# Editing a nanobody against glutaredoxin-1

Target, glutaredoxin-1: MAQEFVTARIKGDKVVVFLKPLCPYCVMAKDVLSKYGFKSGHLEFIDITGRDDMSEIQDYLNKITGERTVPRVFIGKKCVGGGSDVKALDKSGKLEGMLKSIGSLQ

Starting nanobody, numbered sequentially along the chain: QLQLVESGGGLVQAGGSMRLSCAASGTIFGYLMGWHRQAPGKQRELVAKIGFSWAKYDDSVKGRFTISRDNTKNTVYLQMNSLKVEDTAVYYCAADENYGGDADYWGQGTQVTVSS

Here is the predicted structure of the unmutated complex.
């Protein structure tokens, strides 16, 4: 259930973020990523708030990434971390290149 | 349930300036905030939107309009300079929780009329 939910959404050509929309680090991730011009459907924010299986989703994310916390940010099939990690990638100038390399930007 | 109330609209001469305000009934933290406008007989269009670290503008208003936000006052502003008759419209404040492109909450609008 939780594994299928997570794995079905991670794709090599898109950015997927598992989040709770108003959590401060989740807002940071949304803000950083949303300034880029993504192809339609290639940036997806997955709100897990209030789901019956929310804890199981976070447990599975912990299993595959080493962290249970949100946001969990996937660029293609690779987890790059949380909100502070994606902000650091952006500030260092690496983020745009990573987004282009998976074919996610217009 | 977030309520948005626009103010500051009215009549202005072409070339003039006007500042719109949008007061929210609660926190705007975590929302993508924006201004849209609808001229008579036309579809509503995006004017400007603002996240925490960035703002984007429609090409027709770049360099003339500035969007800003004050999260402590839960207020969004649109500073409009060098106004043109073509800017005449009802201006709507909008809030988008999920950054999905479709706003979740809309104000009632404020009329801006630019006379030649």
């Amino acid at each position: 259930m939780a594994q299928e939910f997570v794995t079905a959404r991670i794709k090599g050509d898109k950015v997927v973020v598992f989040l709770k929309p108003l959590c401060p680090y989740c807002v940071m991730a949304k803000d950083v990523l949303s300034k880029y011009g993504f192809k339609s459907g290639h940036l997806e924010f997955i709100d897990i708030t209030g789901r019956d299986d929310m804890s199981e989703i976070q447990d599975y994310l912990n299993k595959i990434t080493g962290e249970r916390t949100v946001p969990r940010v996937f660029i293609g099939k690779k987890c790059v971390g949380g909100g502070s990690d994606v902000k650091a990638l952006d500030k260092s100038g690496k983020l745009e290149g990573m987004l282009k390399s998976i074919g996610s930007l217009q | 349930q977030l309520q948005l109330v626009e103010s500051g609209g009215g009549l202005v001469q072409a070339g003039g300036s006007m500042r719109l305000s949008c007061a929210a009934s609660g926190t705007i933290f975590g929302y993508l905030m924006g201004w849209h406008r609808q001229a008579p007989g036309k579809q509503r269009e995006l004017v400007a939107k603002i996240g925490f670290s960035w703002a984007k503008y429609d090409d027709s208003v770049k360099g003339r309009f500035t969007i800003s936000r004050d999260n402590t006052k839960n207020t969004v502003y649109l500073q409009m300079n060098s106004l043109k008759v073509e800017d005449t419209a009802v201006y709507y404040c909008a809030a988008d929780e999920n950054y999905g492109g479709d706003a979740d909450y809309w104000g009632q609008g404020t009329q801006v009329t630019v006379s030649s």

All structures and outcomes here were computed predictions, untested by experiment.

## Trial 1: Gly51Arg

Gly51, in the binder's CDR2 loop, only grazed target Asp31. If the binder took on Gly51Arg, its engagement with the target was predicted to be impaired. The variant had no reliable pose, so contacts could not explain the loss, though arginine may have needed more room than glycine left. The starting design remained the running best.

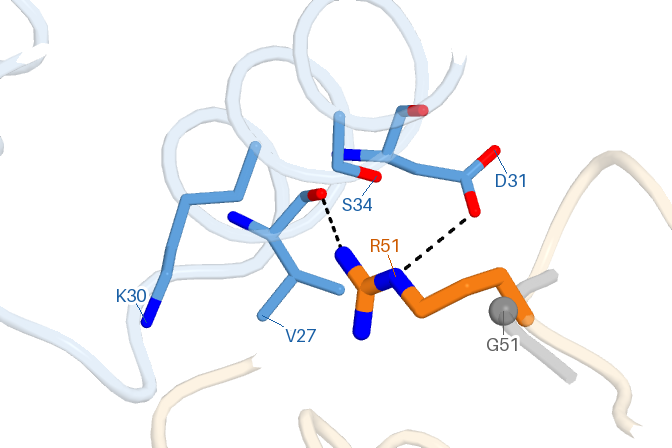
Gly51Arg is shown with target Val27, Lys30, Asp31 and Ser34, with the old side chain gray, the new one orange and target residues blue. Each close-up shows one of several predicted models, with close polar atoms joined by dashes; only those that persist from model to model count as bonds in the text.

## Trial 2: Asn98Asp

Asn98, in CDR3, lightly brushed target Pro21 and Phe45. Asn98Asp tended to worsen predicted binding and was dropped. No dependable arrangement of the complex emerged. Because aspartate resembles asparagine in size, the added negative charge was a plausible cause.

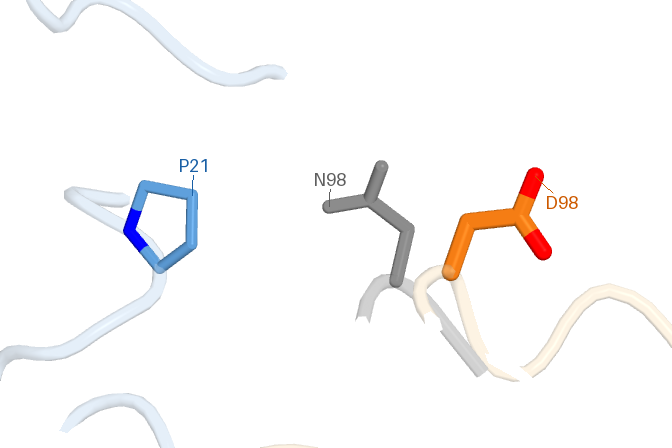
Asn98Asp is shown beside target Pro21.

## Trial 3: Glu97Leu

Glu97, in CDR3, rested against target Pro21 and made a backbone hydrogen bond to target Lys30. In the Glu97Leu variant, predicted recognition of the target was greatly improved, making it the running best.

Leucine kept both interactions and also reached target Leu22, while binder Tyr99 gained contact with target Phe45. A charged group is costly to shield from water, so this nonpolar patch probably preferred a hydrocarbon side chain of suitable shape.

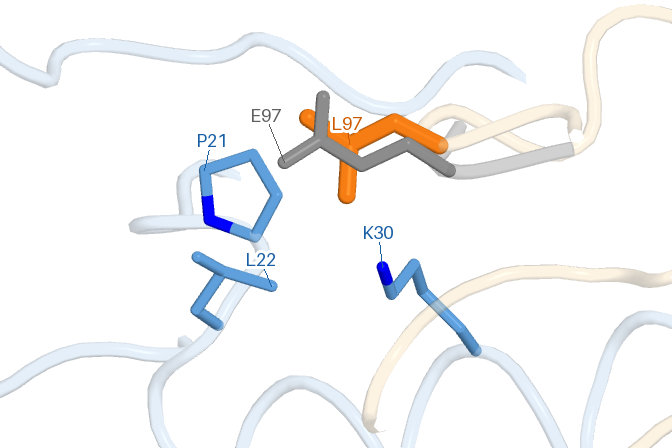
Glu97Leu is shown with target Pro21, Leu22 and Lys30.

## Trial 4: Leu97Ile + Tyr99Met

In CDR3, Leu97 touched target Pro21, Leu22 and Lys30, and Tyr99 lay against target Lys30, Ser34 and Phe45. Following Leu97Ile + Tyr99Met, computed affinity decreased sharply from the running best, and the pair was discarded.

Ile97 retained only target Pro21. Met99 kept tyrosine's partners and added a backbone hydrogen bond to target Ser34. Binder Phe52 gained target Val27, but it and binder Trp54 stopped packing against target Asp31. The changes thus spread beyond CDR3, and neither edit could be blamed alone.

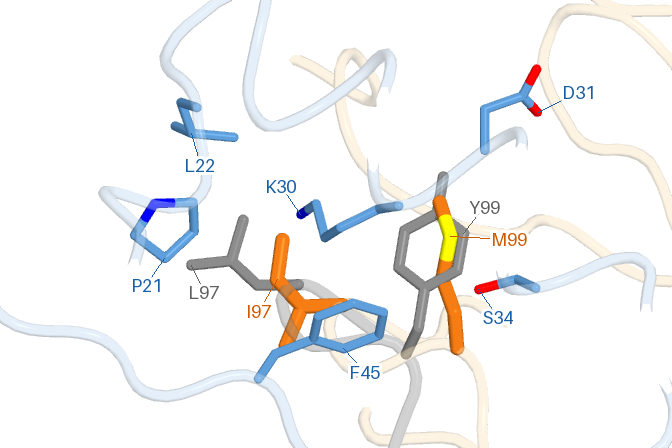
Leu97Ile + Tyr99Met is shown with target Pro21, Leu22, Lys30, Asp31, Ser34 and Phe45.

## Trial 5: Phe29Tyr + Ser53Asn

Phe29, in CDR1, covered target Pro24 and Val27, while Ser53, in CDR2, hydrogen-bonded to target Asp31 through backbone and side chain. Given Phe29Tyr + Ser53Asn, the variant was expected to fall short of the running best in binding, and was not kept. Asn53 preserved both bonds, but Tyr29 lost target Pro24. Reduced nonpolar packing may have mattered, although the edits were not separated.

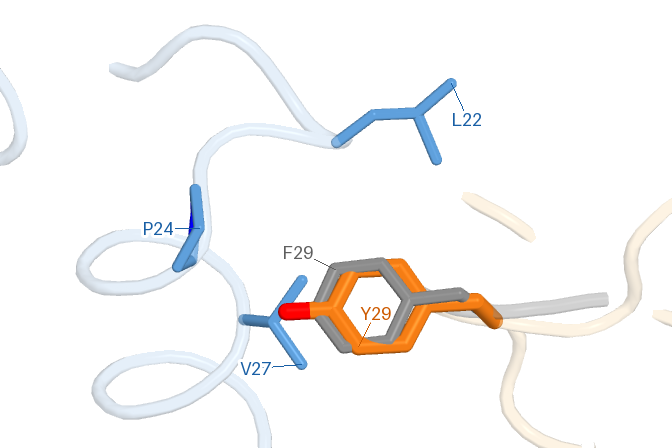
Phe29Tyr is shown with target Leu22, Pro24 and Val27.

## Trial 6: Tyr99Thr

Binder Tyr99 spanned target Lys30, Ser34 and Phe45. If the binder took on Tyr99Thr, its engagement was predicted to be severely impaired, so tyrosine stayed.

Threonine merely grazed target Leu43. Binder Leu32 gained target Lys30 and Ser34, binder Phe29 moved from target Pro24 to Leu22, and binder Leu97 lost target Leu22. The short side chain probably could not fill the ring's space, letting the binder shift.

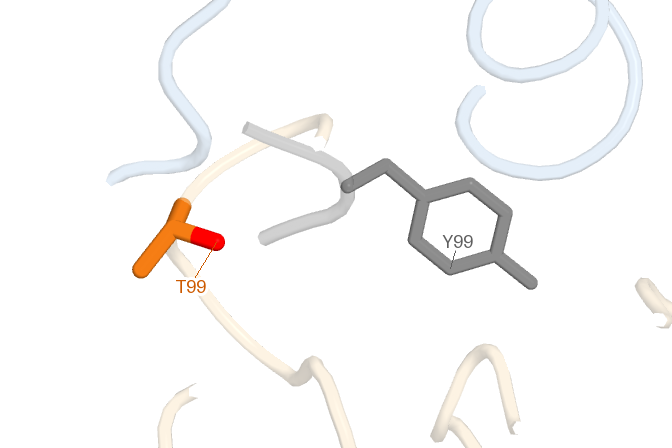
Tyr99Thr is shown with the old binder laid onto the new pose and no target residue near enough to draw.

## Trial 7: Gly51Tyr

Binder Gly51 had only marginal contact with target Asp31. Gly51Tyr tended to worsen modelled binding greatly and was rejected.

Tyrosine pressed against target Val27, Lys30 and Asp31 and hydrogen-bonded to that lysine, and binder Phe52 gained target Val27. However, binder Leu97 lost target Leu22, and binder Tyr99 lost target Lys30. The added bulk apparently made local contacts at the expense of the fit of CDR3.

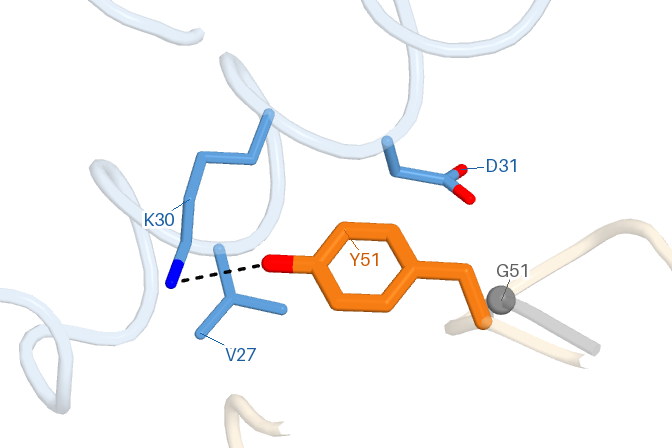
Gly51Tyr is shown with target Val27, Lys30 and Asp31.

## Trial 8: Leu97Asp

Binder Leu97 sat against target Pro21 and Leu22, with its backbone bonded to target Lys30. In the Leu97Asp variant, predicted recognition was far poorer than in the running best, which stood. No trustworthy pose was found, but the result, like that for the original glutamate, suggested that negative charge suited this nonpolar patch badly.

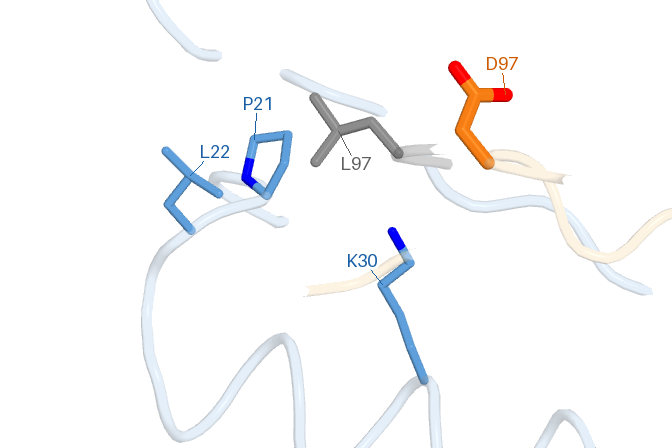
Leu97Asp is shown with target Pro21, Leu22 and Lys30.

## Trial 9: Leu97Tyr

Leu97Tyr put an aromatic ring where leucine met target Pro21, Leu22 and Lys30. Computed affinity decreased steeply relative to the running best, so leucine stayed. Tyr97 kept all three contacts, although binder Tyr99 lost target Phe45. That change explained little of so large a drop, but the bigger ring may have crowded the loop.

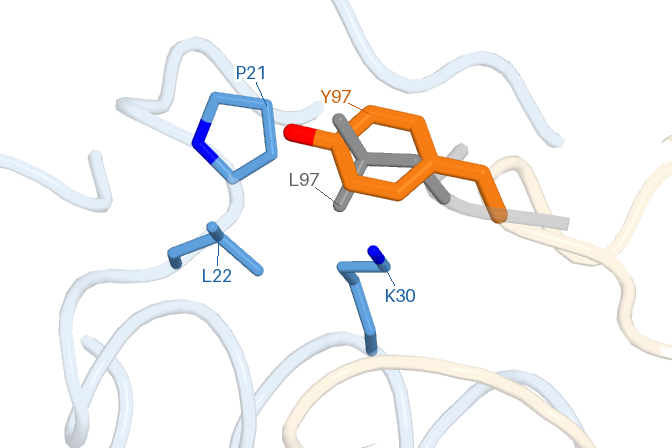
Leu97Tyr is shown with target Pro21, Leu22 and Lys30.

## Trial 10: Gly51Arg + Leu97Pro

Binder Gly51 skimmed target Asp31, and binder Leu97 engaged target Pro21, Leu22 and Lys30. Given Gly51Arg + Leu97Pro, the variant was expected to fall far short of the running best in binding, and was discarded. It could not be placed reliably on the target. Arginine had already fared poorly alone, and proline, which restricts the backbone and lacks an amide hydrogen, may have added to the cost.

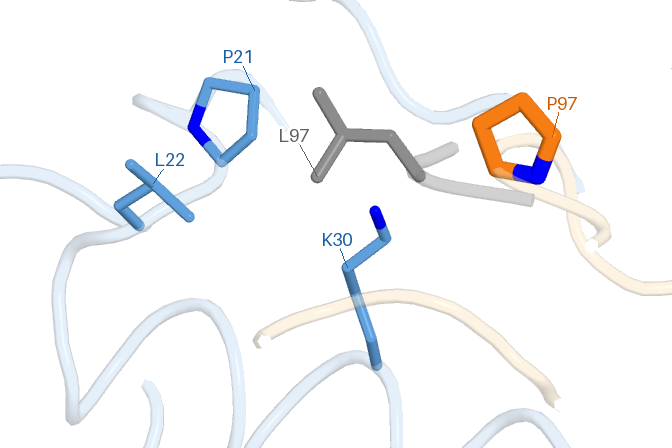
Leu97Pro is shown with target Pro21, Leu22 and Lys30.

## Trial 11: Gly30Gln

Gly30, in CDR1, made a backbone hydrogen bond to target Lys30. If the binder took on Gly30Gln, its engagement was predicted to be badly impaired, so glycine remained.

Glutamine kept the bond and touched target Leu22. Binder Phe29 traded target Pro24 for that same leucine, while binder Leu97 lost it. The new side chain seemingly displaced better packing by its neighbors.

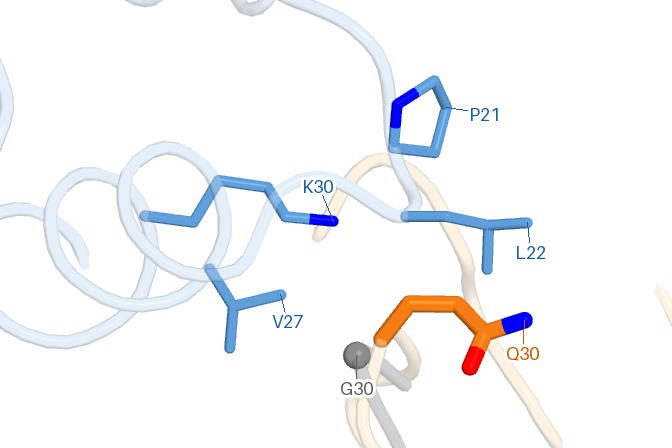
Gly30Gln is shown with target Pro21, Leu22, Val27 and Lys30.

## Trial 12: Ser53Asn + Tyr99Ser

Binder Ser53 hydrogen-bonded to target Asp31, and binder Tyr99 leaned on target Lys30, Ser34 and Phe45. Ser53Asn + Tyr99Ser tended to worsen predicted binding severely and was dropped.

Asn53 kept only the side-chain bond, and Ser99 scarcely reached target Leu43. Binder Phe52 gained target Val27, but binder Phe29 and Leu97 lost target Pro24 and Leu22, respectively. The resemblance to Tyr99Thr suggested that losing the ring contributed, without clearing Ser53Asn.

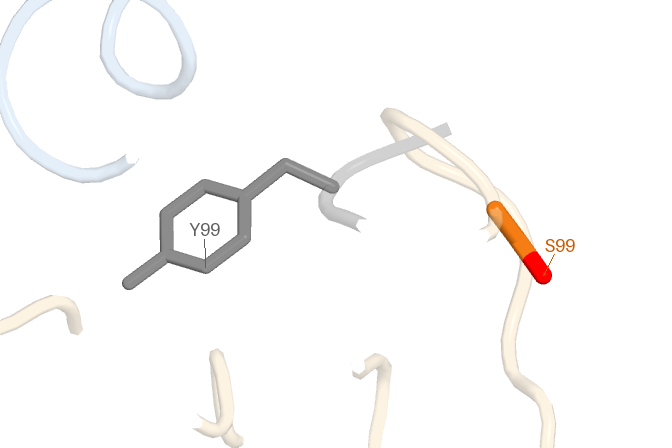
Tyr99Ser is shown with the old binder laid onto the new pose and no target residue near enough to draw.

## Trial 13: Ser53Thr

Binder Ser53 held target Asp31 through its backbone and hydroxyl. In the Ser53Thr variant, predicted recognition was about equal to that of the running best, which went unchanged. Threonine preserved both hydrogen bonds and added packing against the aspartate. Its extra methyl group appeared to be tolerated without clear benefit.

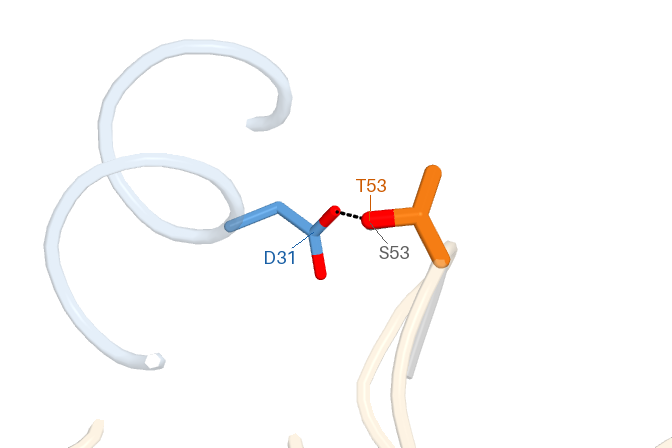
Ser53Thr is shown beside target Asp31.

## Trial 14: Gly51Trp

Gly51Trp placed the largest side chain where glycine had just brushed target Asp31. Following this edit, computed affinity fell far below that of the running best, and glycine was retained. No convincing pose emerged. Together with arginine and tyrosine, tryptophan suggested that this position had little room for bulk.

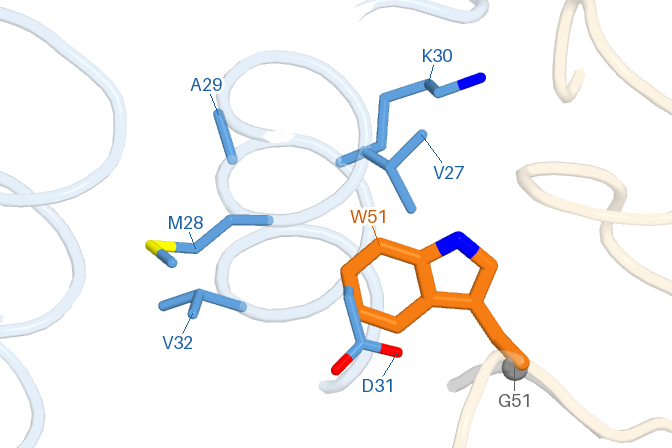
Gly51Trp is shown laid onto the earlier design's pose, with target Val27, Met28, Ala29, Lys30, Asp31 and Val32.

## Trial 15: Ser53His

Binder Ser53 offered backbone and side-chain hydrogen bonds to target Asp31. Given Ser53His, the variant was expected to fall short of the running best in binding, and was set aside. Histidine still bonded to the aspartate, but the backbone bond disappeared, perhaps because the ring hindered the loop's close approach.

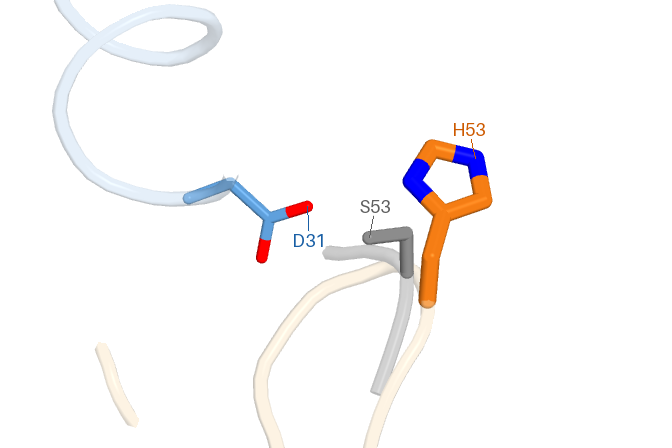
Ser53His is shown beside target Asp31.

## Trial 16: Phe29Met

Binder Phe29 lay over target Pro24 and Val27. If the binder took on Phe29Met, its engagement was predicted to be impaired, so phenylalanine stayed. Methionine lost both contacts and only skimmed target Leu22. Although nonpolar, its flexible chain probably covered this helical surface less well than a flat ring.

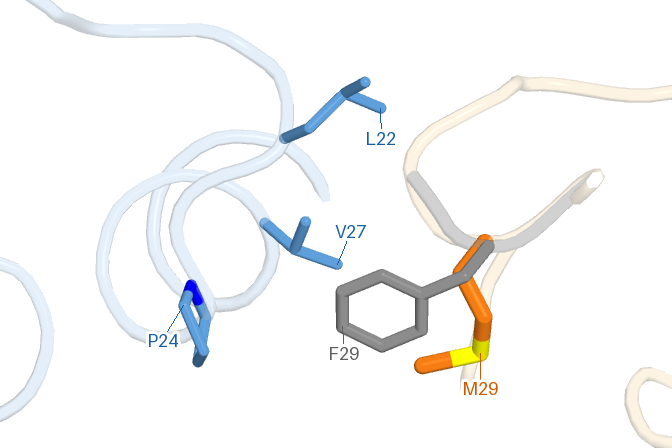
Phe29Met is shown with target Leu22, Pro24 and Val27.

## Trial 17: Phe52Tyr

Phe52, in CDR2, rested against target Asp31 and made a backbone hydrogen bond to it. Phe52Tyr tended to improve predicted binding and joined Glu97Leu in the running best.

Tyrosine kept both interactions and added target Val27, while binder Lys56 gained a hydrogen bond to the backbone of target Ser34. The new hydroxyl showed no bond of its own to the target, so the benefit may have come from better seating of CDR2.

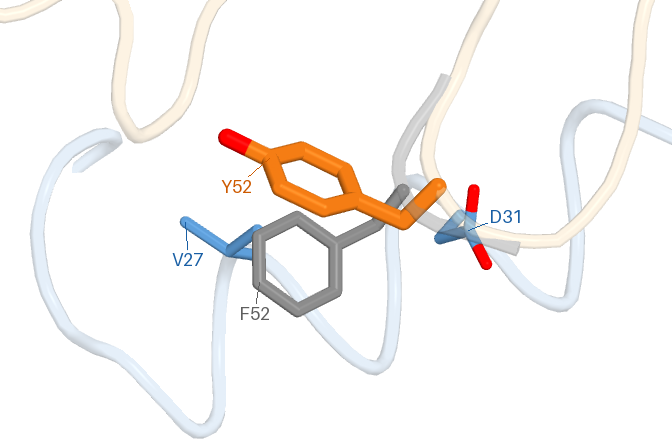
Phe52Tyr is shown with target Val27 and Asp31.

## Trial 18: Ser53Thr + Gly100Asn

Binder Ser53 bonded to target Asp31, whereas Gly100, in CDR3, had no persistent target contact. In the Ser53Thr + Gly100Asn variant, predicted recognition was improved over the running best, and both edits were carried forward.

Thr53 kept the hydrogen bonds and added packing against the aspartate, while Asn100 found no lasting partner on the target. Ser53Thr alone had made little difference before Phe52Tyr was adopted, so the gain might have reflected an indirect effect of Asn100 or cooperation among the edits. The contacts did not settle which.

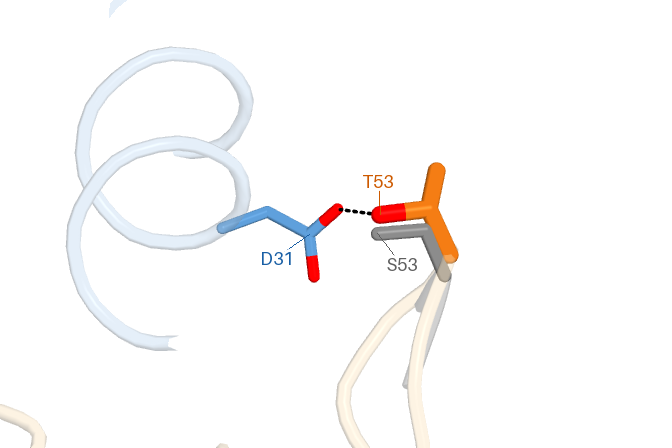
Ser53Thr is shown with target Asp31.

## Trial 19: Gly30Tyr + Tyr99Val

Binder Gly30 bonded through its backbone to target Lys30, and binder Tyr99 contacted target Lys30, Ser34 and Phe45. Following Gly30Tyr + Tyr99Val, computed affinity decreased greatly from the running best, and neither edit was kept.

Tyr30 retained the bond and reached target Leu22 and Val27, but Val99 lost target Ser34. Binder Thr53 and Leu97 lost their packing against target Asp31 and Leu22, respectively. Either edit could have disturbed the fit.

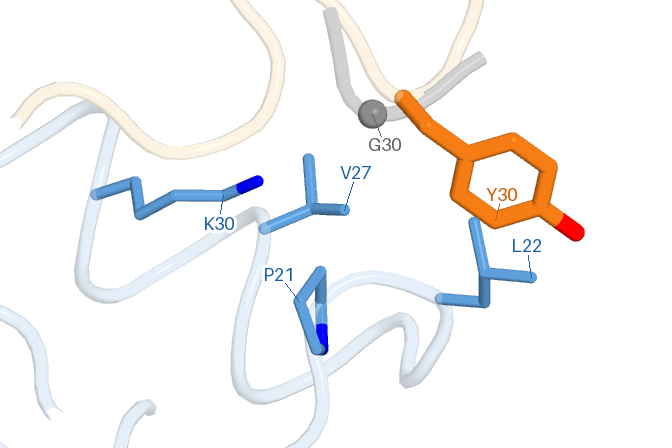
Gly30Tyr is shown with target Pro21, Leu22, Val27 and Lys30.

## Glu97Leu + Phe52Tyr + Ser53Thr + Gly100Asn

The overall best design carried these four edits. It had a confidently modelled interface and was predicted to bind far better than the starting nanobody.

Final sequence: QLQLVESGGGLVQAGGSMRLSCAASGTIFGYLMGWHRQAPGKQRELVAKIGYTWAKYDDSVKGRFTISRDNTKNTVYLQMNSLKVEDTAVYYCAADLNYNGDADYWGQGTQVTVSS

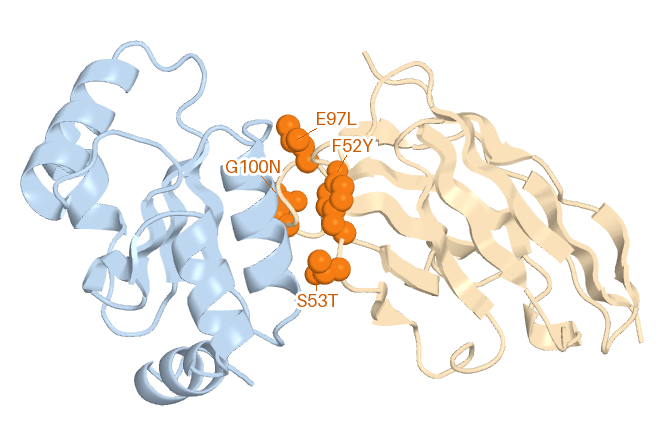
The final complex is shown with the target pale blue, the binder pale orange and side chains that differ from the start as orange spheres.

## What the predictions favored

On the target's nonpolar surface, the predictions favored binder Leu97 against target Pro21 and Leu22, and binder Phe29 against target Pro24 and Val27. Shape seemed to matter alongside hydrophobicity, since tyrosine at binder position 97 and methionine at 29 both fared worse. They also favored the large ring of binder Tyr99 across target Lys30, Ser34 and Phe45.

Around target Asp31, they favored a closely seated, hydrogen-bonding CDR2, with tyrosine at binder position 52 and a small hydroxyl side chain at 53. Binder Trp54 contacted target Asp31, Ser34 and Lys35, and binder Lys56 bonded to the backbone of the latter two, but neither was varied.

The predictions argued against acidic residues at binder positions 97 and 98, small side chains at 99, and bulk in place of binder Gly30 or Gly51. New contacts at those glycine positions came with losses elsewhere, repeatedly including the packing between binder Leu97 and target Leu22.